Designing a minibinder against a putative ADP-ribosylglycohydrolase

The binder covers a largely helical surface of a putative ADP-ribosylglycohydrolase from Enterobacteriaceae, where nonpolar side chains lie among charged ones. It is a 78-residue design with four strands and a helix. All structures and binding effects here are computed estimates, untested by experiment.

Target sequence: MTNGAAMRVSPLGCLLPARDVDSFIDDVALASSPTHKSDLAVAGAVVIAWAISRAIDGESWSAIVDSLPSIARHAQQKRITTFSASLAARLEIALKIVRNADGTESASEQLYQVVGAGTSTIESVPCAIALVELAQTDPNRCAVLCANLGGDTDTIGAMATAILRRVAWR

Starting binder: EERIIAEATRQIDEDTSLTIGAYAYDDGDKRIIHIEASFRNKDGVDSDHYVASDDDDELYAWVEAWLPDSGAEYEFFR

Co-folded model of the target and the binder:
């Protein structure tokens, strides 16, 4: 997911109430440019926007993050036209890494090595979610962790910080 | 100077609300569109600002996709 796409996804999470999963997925897909047609790109946007919308409604981060693999799976199932990598599986792997790591430097290294931190949705979205988990509600900590991760730090950091600010708001 | 393209408010509880607006202004020969989210609670207002490039059609598509489902009243101008 690029910087431009990340900038557009965050305000969607603020605008769209996340009450019904099917309609939320459809709204995000409609708001996505016609050039963002892949099931992965839409599923990644849904994950980030859903997390922000639920945070605004006051849902705890632990409840939000536990729902995200299921949300990603649902979004991909609605839009699959060919075989695709599983965003849900990558989310689960990234979360397992940060929950089991011995300290933040080890977590960041493993995220980079195992998940990747590039511009592809299958890398950037799981990394952003994992960094929110690792940052423990502190946006400044998240920014530092993202910078130390390497890769596409601007896009990953923008997504993670957008979520974290709304989680901390409530 | 700034013109409202679309604006909606979600009232969460008595003291807590958010207002999302899409706004435009002219910068020379081009139009800049930005989205501002204002988050109000009893302690004050916190704002996020999302600046769109000069790719107006994509931003309008985002706003239009939201309008039918928001339940909010909009004045949508281009």

Every substitution is in the binder. Each mutant is made from the running best, initially the starting design, and compared with it.

Q: What happens when Trp66 in the helix changes to Leu?

A: The modelled interface deteriorates. Trp66 lies against target Leu15 and Leu16, and the mutant cannot be placed reliably. Leucine may be too small to cover this greasy patch.

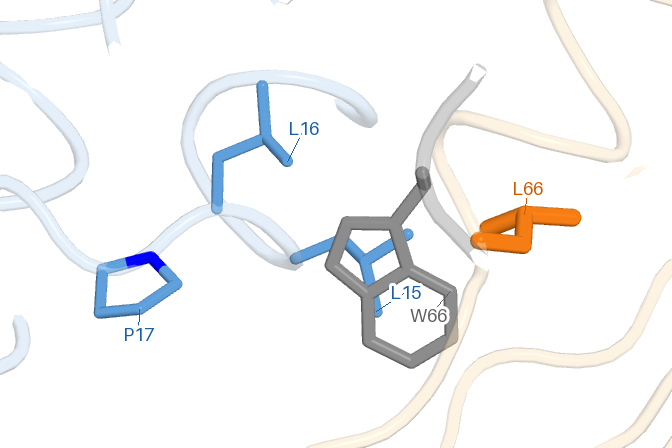
Trp66 to Leu near target Leu15, Leu16 and Pro17, with the old side chain gray, the new one orange and target residues blue. Throughout, dashed lines are the polar contacts of just the one model drawn; the text counts only contacts that most of the models share.

Q: What about Ile12 to Val, Ala22 to Gly and Tyr50 to Phe in the strands, plus Trp66 to Leu?

A: This mutant is expected to be a weaker binder, and its position is uncertain. Originally Ile12 meets target Trp169, Tyr50 meets target Ser10 and Pro11, and Ala22 has no lasting contact. Leu66, already unfavorable alone, could account for the decline.

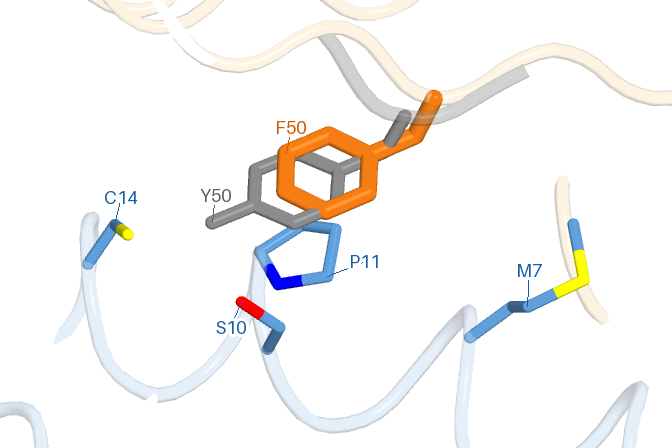
Tyr50 to Phe beside target Ser10, Pro11 and Cys14.

Q: How do Phe39 to Tyr, Asp48 to Thr, Tyr50 to Glu and Glu58 to Asn fare together?

A: They are predicted to diminish binding sharply, leaving no dependable pose. Asp48 in strand 4 normally pairs with target Arg165 and Arg166, and Glu58 in the helix with target Arg8. Neutral replacements cannot form these salt bridges, although the other substitutions may share the blame.

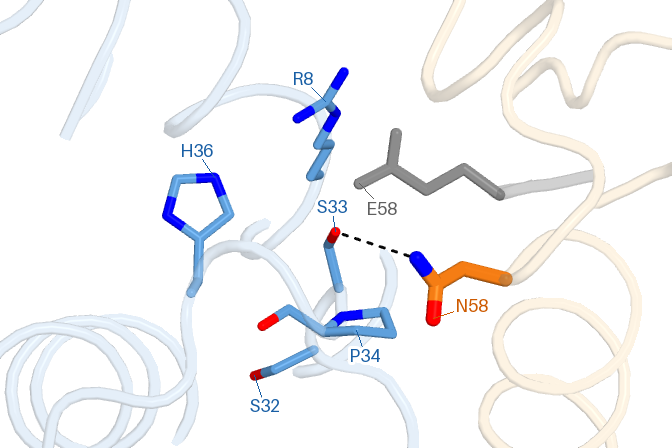
Glu58 to Asn near target Arg8, Ser32 and Pro34.

Q: What follows from Ile12 to Val, Ile35 to Val, Trp62 to Met and Trp66 to Leu?

A: The combination is computed to be unfavorable, with no clear binding position. Ile35 in strand 3 rests on target Pro11, while Trp62 in the helix spans target Arg8, Pro11, Leu12 and Ala31. Every replacement is smaller, but Leu66 again obscures what the others do.

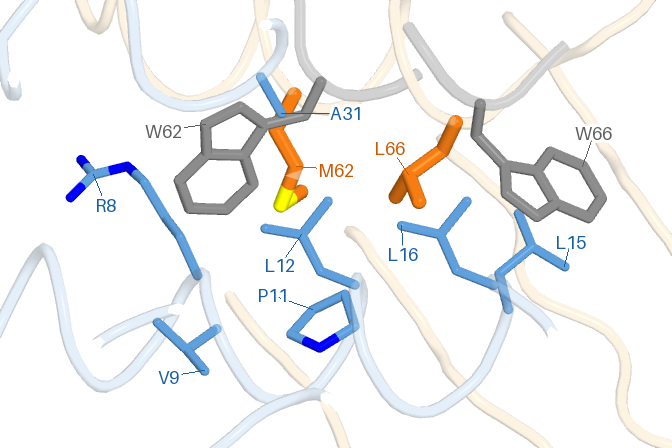
Trp62 to Met and Trp66 to Leu near target Pro11, Leu12 and Leu15.

Q: What comes of Arg10 to Glu, Asp48 to Ser, Trp62 to Leu and Ala65 to Pro?

A: The modelled interface deteriorates badly, and no trustworthy pose emerges. Arg10 in strand 1 forms a salt bridge with target Asp57, which glutamate would probably repel. Position 48 also loses its charge, and proline may distort the binder's helix.

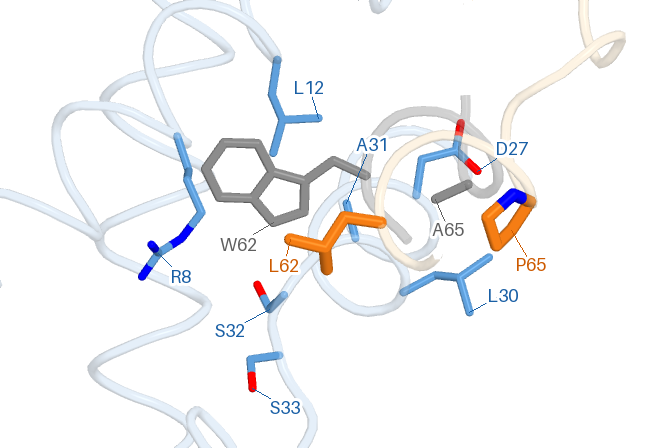
Trp62 to Leu and Ala65 to Pro, overlaid on the earlier pose near target Leu12, Leu30 and Ala31.

Q: What does Ser17 to Asp do in strand 2?

A: A weaker binder is expected, with uncertain placement. Ser17 only grazes target Trp169, so the contacts offer little explanation.

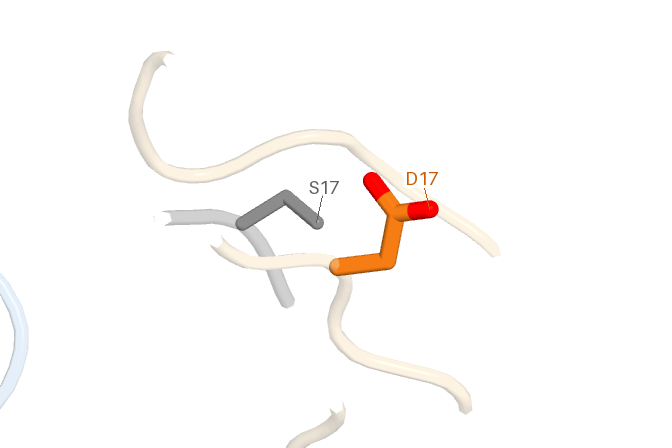
Ser17 to Asp, with no target residue near enough to draw.

Q: And Leu18 to Ser with Phe39 to Tyr?

A: The pair is predicted to diminish binding. Leu18 in strand 2 touches target Ile56, and Phe39 in strand 3 nestles among target Cys14, Ile56, Arg166 and Trp169. The mutant's pose is unresolved, but new hydroxyl groups may suit this mostly nonpolar site poorly.

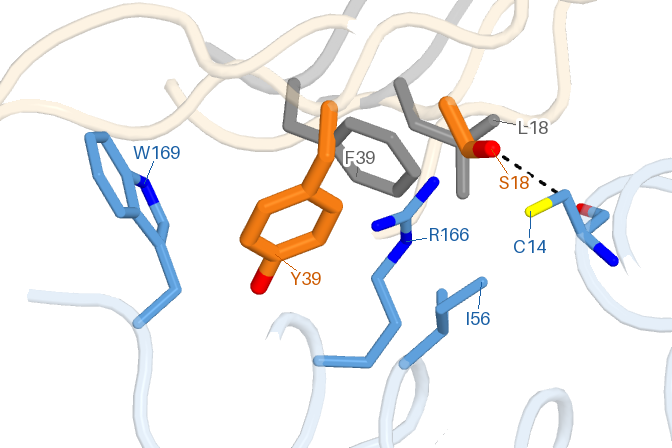
Leu18 to Ser and Phe39 to Tyr near target Cys14, Ile56, Arg166 and Trp169.

Q: What results from Ile12 to Val, Ser17 to Ala, Ile20 to Tyr and Asp46 to Thr?

A: The set is computed to be strongly unfavorable and cannot be placed reliably. Tyrosine may crowd the spot where Ile20, in strand 2, meets target Cys14 and Leu15. Threonine cannot reproduce the salt bridges from Asp46, in strand 4, to target Arg165 and Arg166.

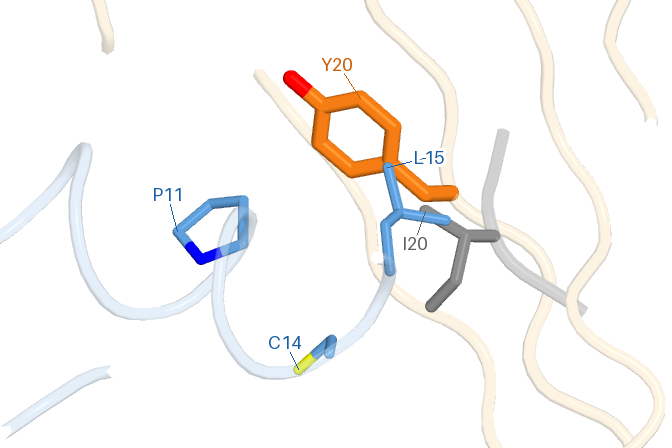
Ile20 to Tyr beside target Pro11, Cys14 and Leu15.

Q: What happens when Asp69 in the helix changes to Tyr?

A: The modelled interface improves, making this the running best. Asp69 sits near the like-charged target Asp27. Tyr69 instead hydrogen-bonds to that residue and lies against it and target Pro17, plausibly replacing repulsion with attraction. Elsewhere, binder Ile12 gains contact with target Asp57, while binder Ile35 leaves target Pro11.

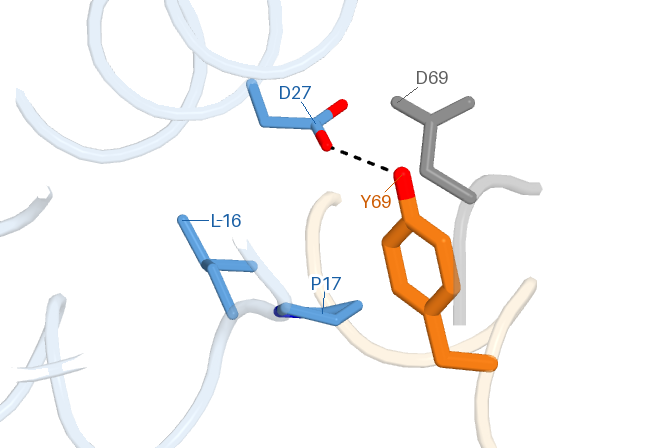
Asp69 to Tyr near target Leu16, Pro17 and Asp27, with the old binder overlaid on the new pose.

Q: What about Gly71 to Glu and Ala72 to Leu, in a loop?

A: These are predicted to diminish binding. Neither position holds a steady contact before or after. Contacts shift elsewhere, with binder Trp62 leaving target Arg8, so the effect is presumably indirect.

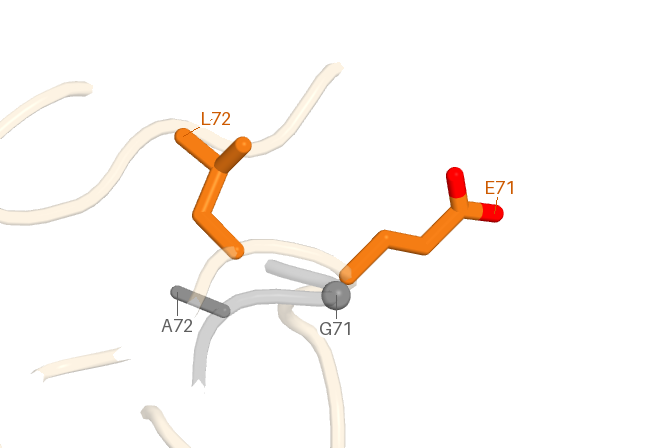
Gly71 to Glu and Ala72 to Leu, with the old binder overlaid on the new pose and no target residue near enough to draw.

Q: How does Ile12 to Val fare alone?

A: It is computed to be unfavorable. Ile12 rests against target Asp57, whereas the shorter valine merely brushes target Ile56 and Arg170. Binder Asn41 also leaves target Trp169, suggesting a looser fit in this setting.

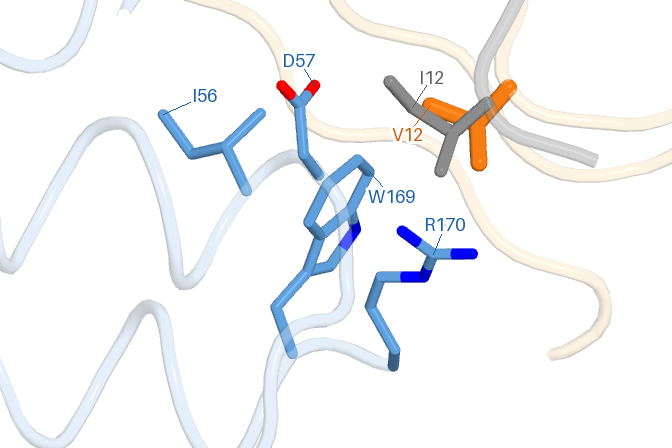
Ile12 to Val near target Ile56, Asp57, Trp169 and Arg170.

Q: What if Ile12 to Val comes with Asp46 to Glu, Ser53 to Asp and Trp62 to Met?

A: This mutant is expected to be a stronger binder, and all four substitutions enter the running best. Val12 now reaches target Asp57 and Arg170, so its fit seems to depend on context. Glu46 preserves the salt bridges to target Arg165 and Arg166, and flexible Met62 keeps the tryptophan's partners. Binder position 53, in a loop, remains without steady contact, while binder Glu58 gains a salt bridge to target Lys37. No substitution can be credited alone.

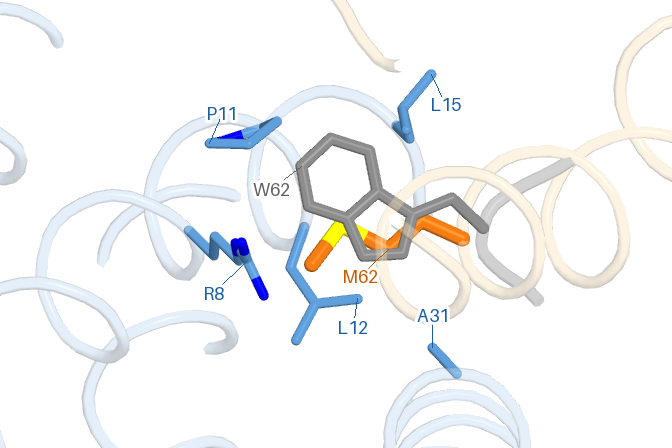
Trp62 to Met among target Arg8, Pro11, Leu12 and Ala31.

Q: What do Leu18 to His and Tyr50 to Trp do in the strands?

A: The modelled interface deteriorates. His18 keeps leucine's contacts with target Cys14 and Ile56 but is more polar. Trp50 still touches target Pro11 but lacks tyrosine's hydrogen bond to target Ser10. Binder Phe39 also loses target Cys14 and Ile56, which may contribute.

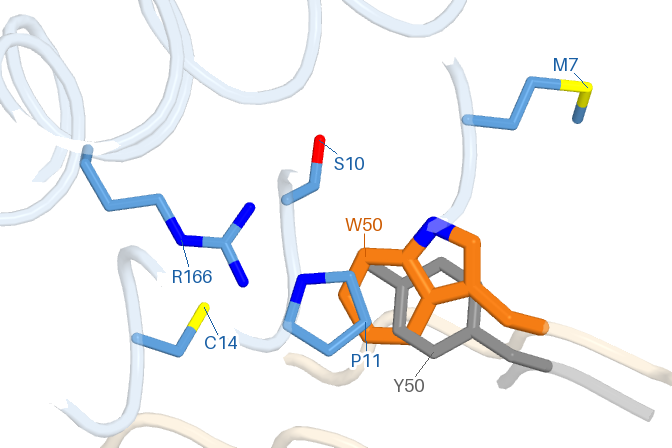
Tyr50 to Trp near target Ser10, Pro11 and Cys14, with the old binder overlaid on the new pose.

Q: What about Asp13 to Glu, Phe39 to Tyr, Arg40 to Lys and Ala65 to Ile?

A: A much weaker binder is expected, with no credible pose. Beforehand, Asp13 in strand 1 pairs with target Arg170, and Arg40 and Ala65 make only glancing contacts. Every mutant carrying Tyr39 has declined, which casts suspicion on its hydroxyl without isolating it.

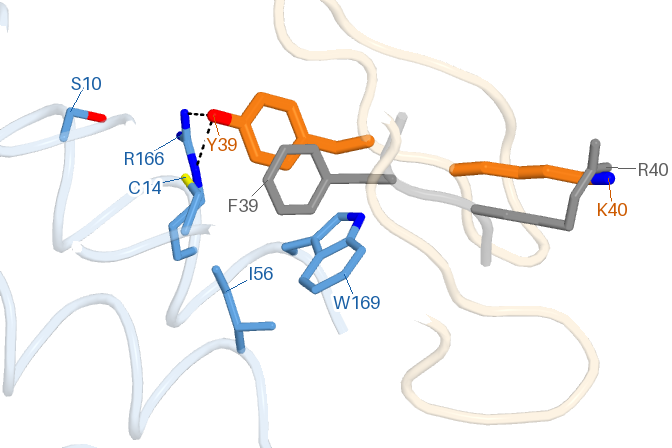
Phe39 to Tyr and Arg40 to Lys near target Cys14, Ile56 and Trp169.

Q: How do Ile20 to Ala, Glu46 to Ala, Glu58 to Lys and Ala61 to Asn fare?

A: Predicted binding diminishes steeply, and the placement is unreliable. The alanines remove bulk beside target Leu15 and charge beside target Arg165 and Arg166. In the helix, Lys58 may repel target Lys37, and Asn61 puts a polar group where alanine meets target Ala31 and Pro34.

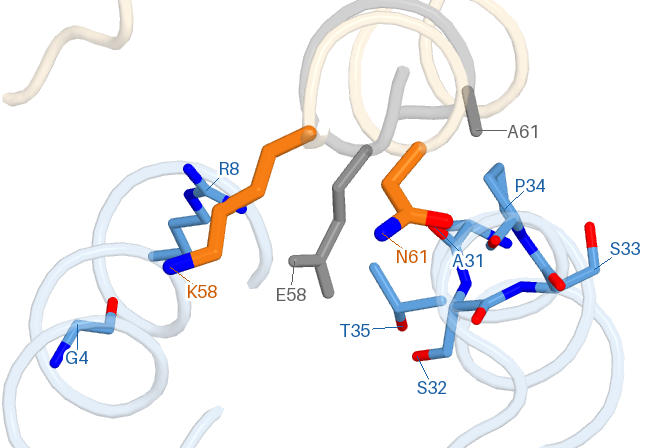
Glu58 to Lys and Ala61 to Asn, overlaid on the earlier pose near target Arg8, Ala31 and Pro34.

Q: What follows from Asp55 to Pro and Ala65 to Val?

A: They are predicted to boost binding greatly, and both join the running best. Ala65 only skims the target, whereas Val65 settles against target Leu16, Asp27 and Leu30, apparently filling spare room. Position 55 has no steady contact either way, though proline may stiffen its loop. Nearby, binder Asp57 takes over from binder Asp56 in pairing with target Arg8, and binder Val51 gains a backbone hydrogen bond to that arginine. Either substitution could drive the gain.

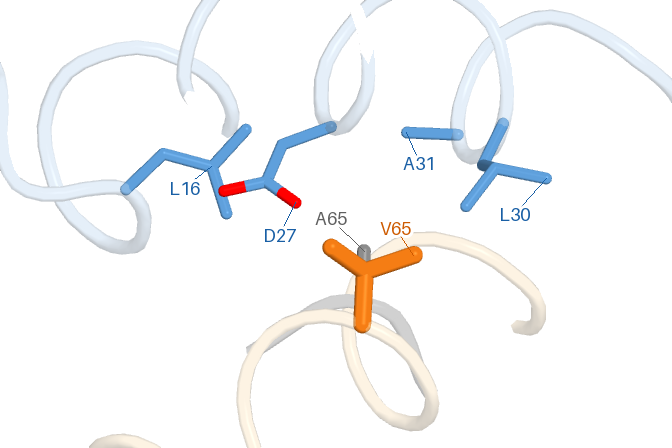
Ala65 to Val beside target Leu16, Asp27, Leu30 and Ala31.

This last mutant is the overall best, expected to be a far stronger binder than the starting design. It carries Val12, Glu46, Asp53, Pro55, Met62, Val65 and Tyr69.

Final binder: EERIIAEATRQVDEDTSLTIGAYAYDDGDKRIIHIEASFRNKDGVESDHYVADDPDDELYAMVEVWLPYSGAEYEFFR

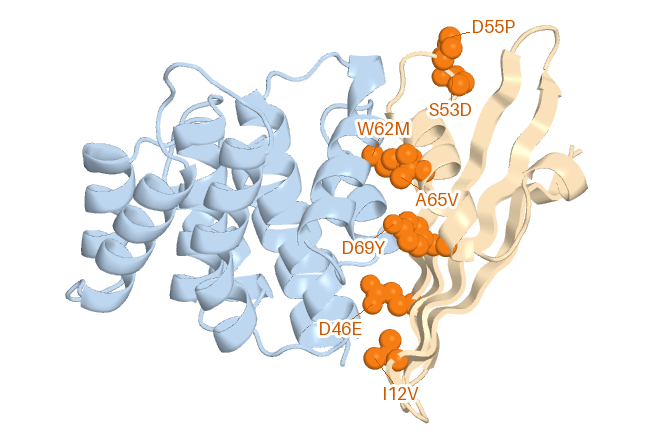
The final complex, with the target pale blue, the binder pale orange and side chains that differ from the start as orange spheres.

The predictions favor nonpolar side chains at the center of this interface: binder Leu18 and Phe39 around target Ile56, Ile20 and Trp66 against target Leu15, Met62 over target Pro11 and Leu12, and Val65 beside target Leu16 and Leu30. Tyrosine suits binder positions 50 and 69, beside target Ser10 and Asp27. Around these, the models favor complementary charges: acids at binder positions 13, 46, 48, 57 and 58 facing the target's arginines and Lys37, and binder Arg10 facing target Asp57.

Single substitutions argue against leucine at binder position 66, aspartate at 17 or 69, and valine at 12 without accompanying changes. Combined mutants suggest, less firmly, avoiding added polarity at 18 and 39 and the loss or reversal of salt-bridging charges.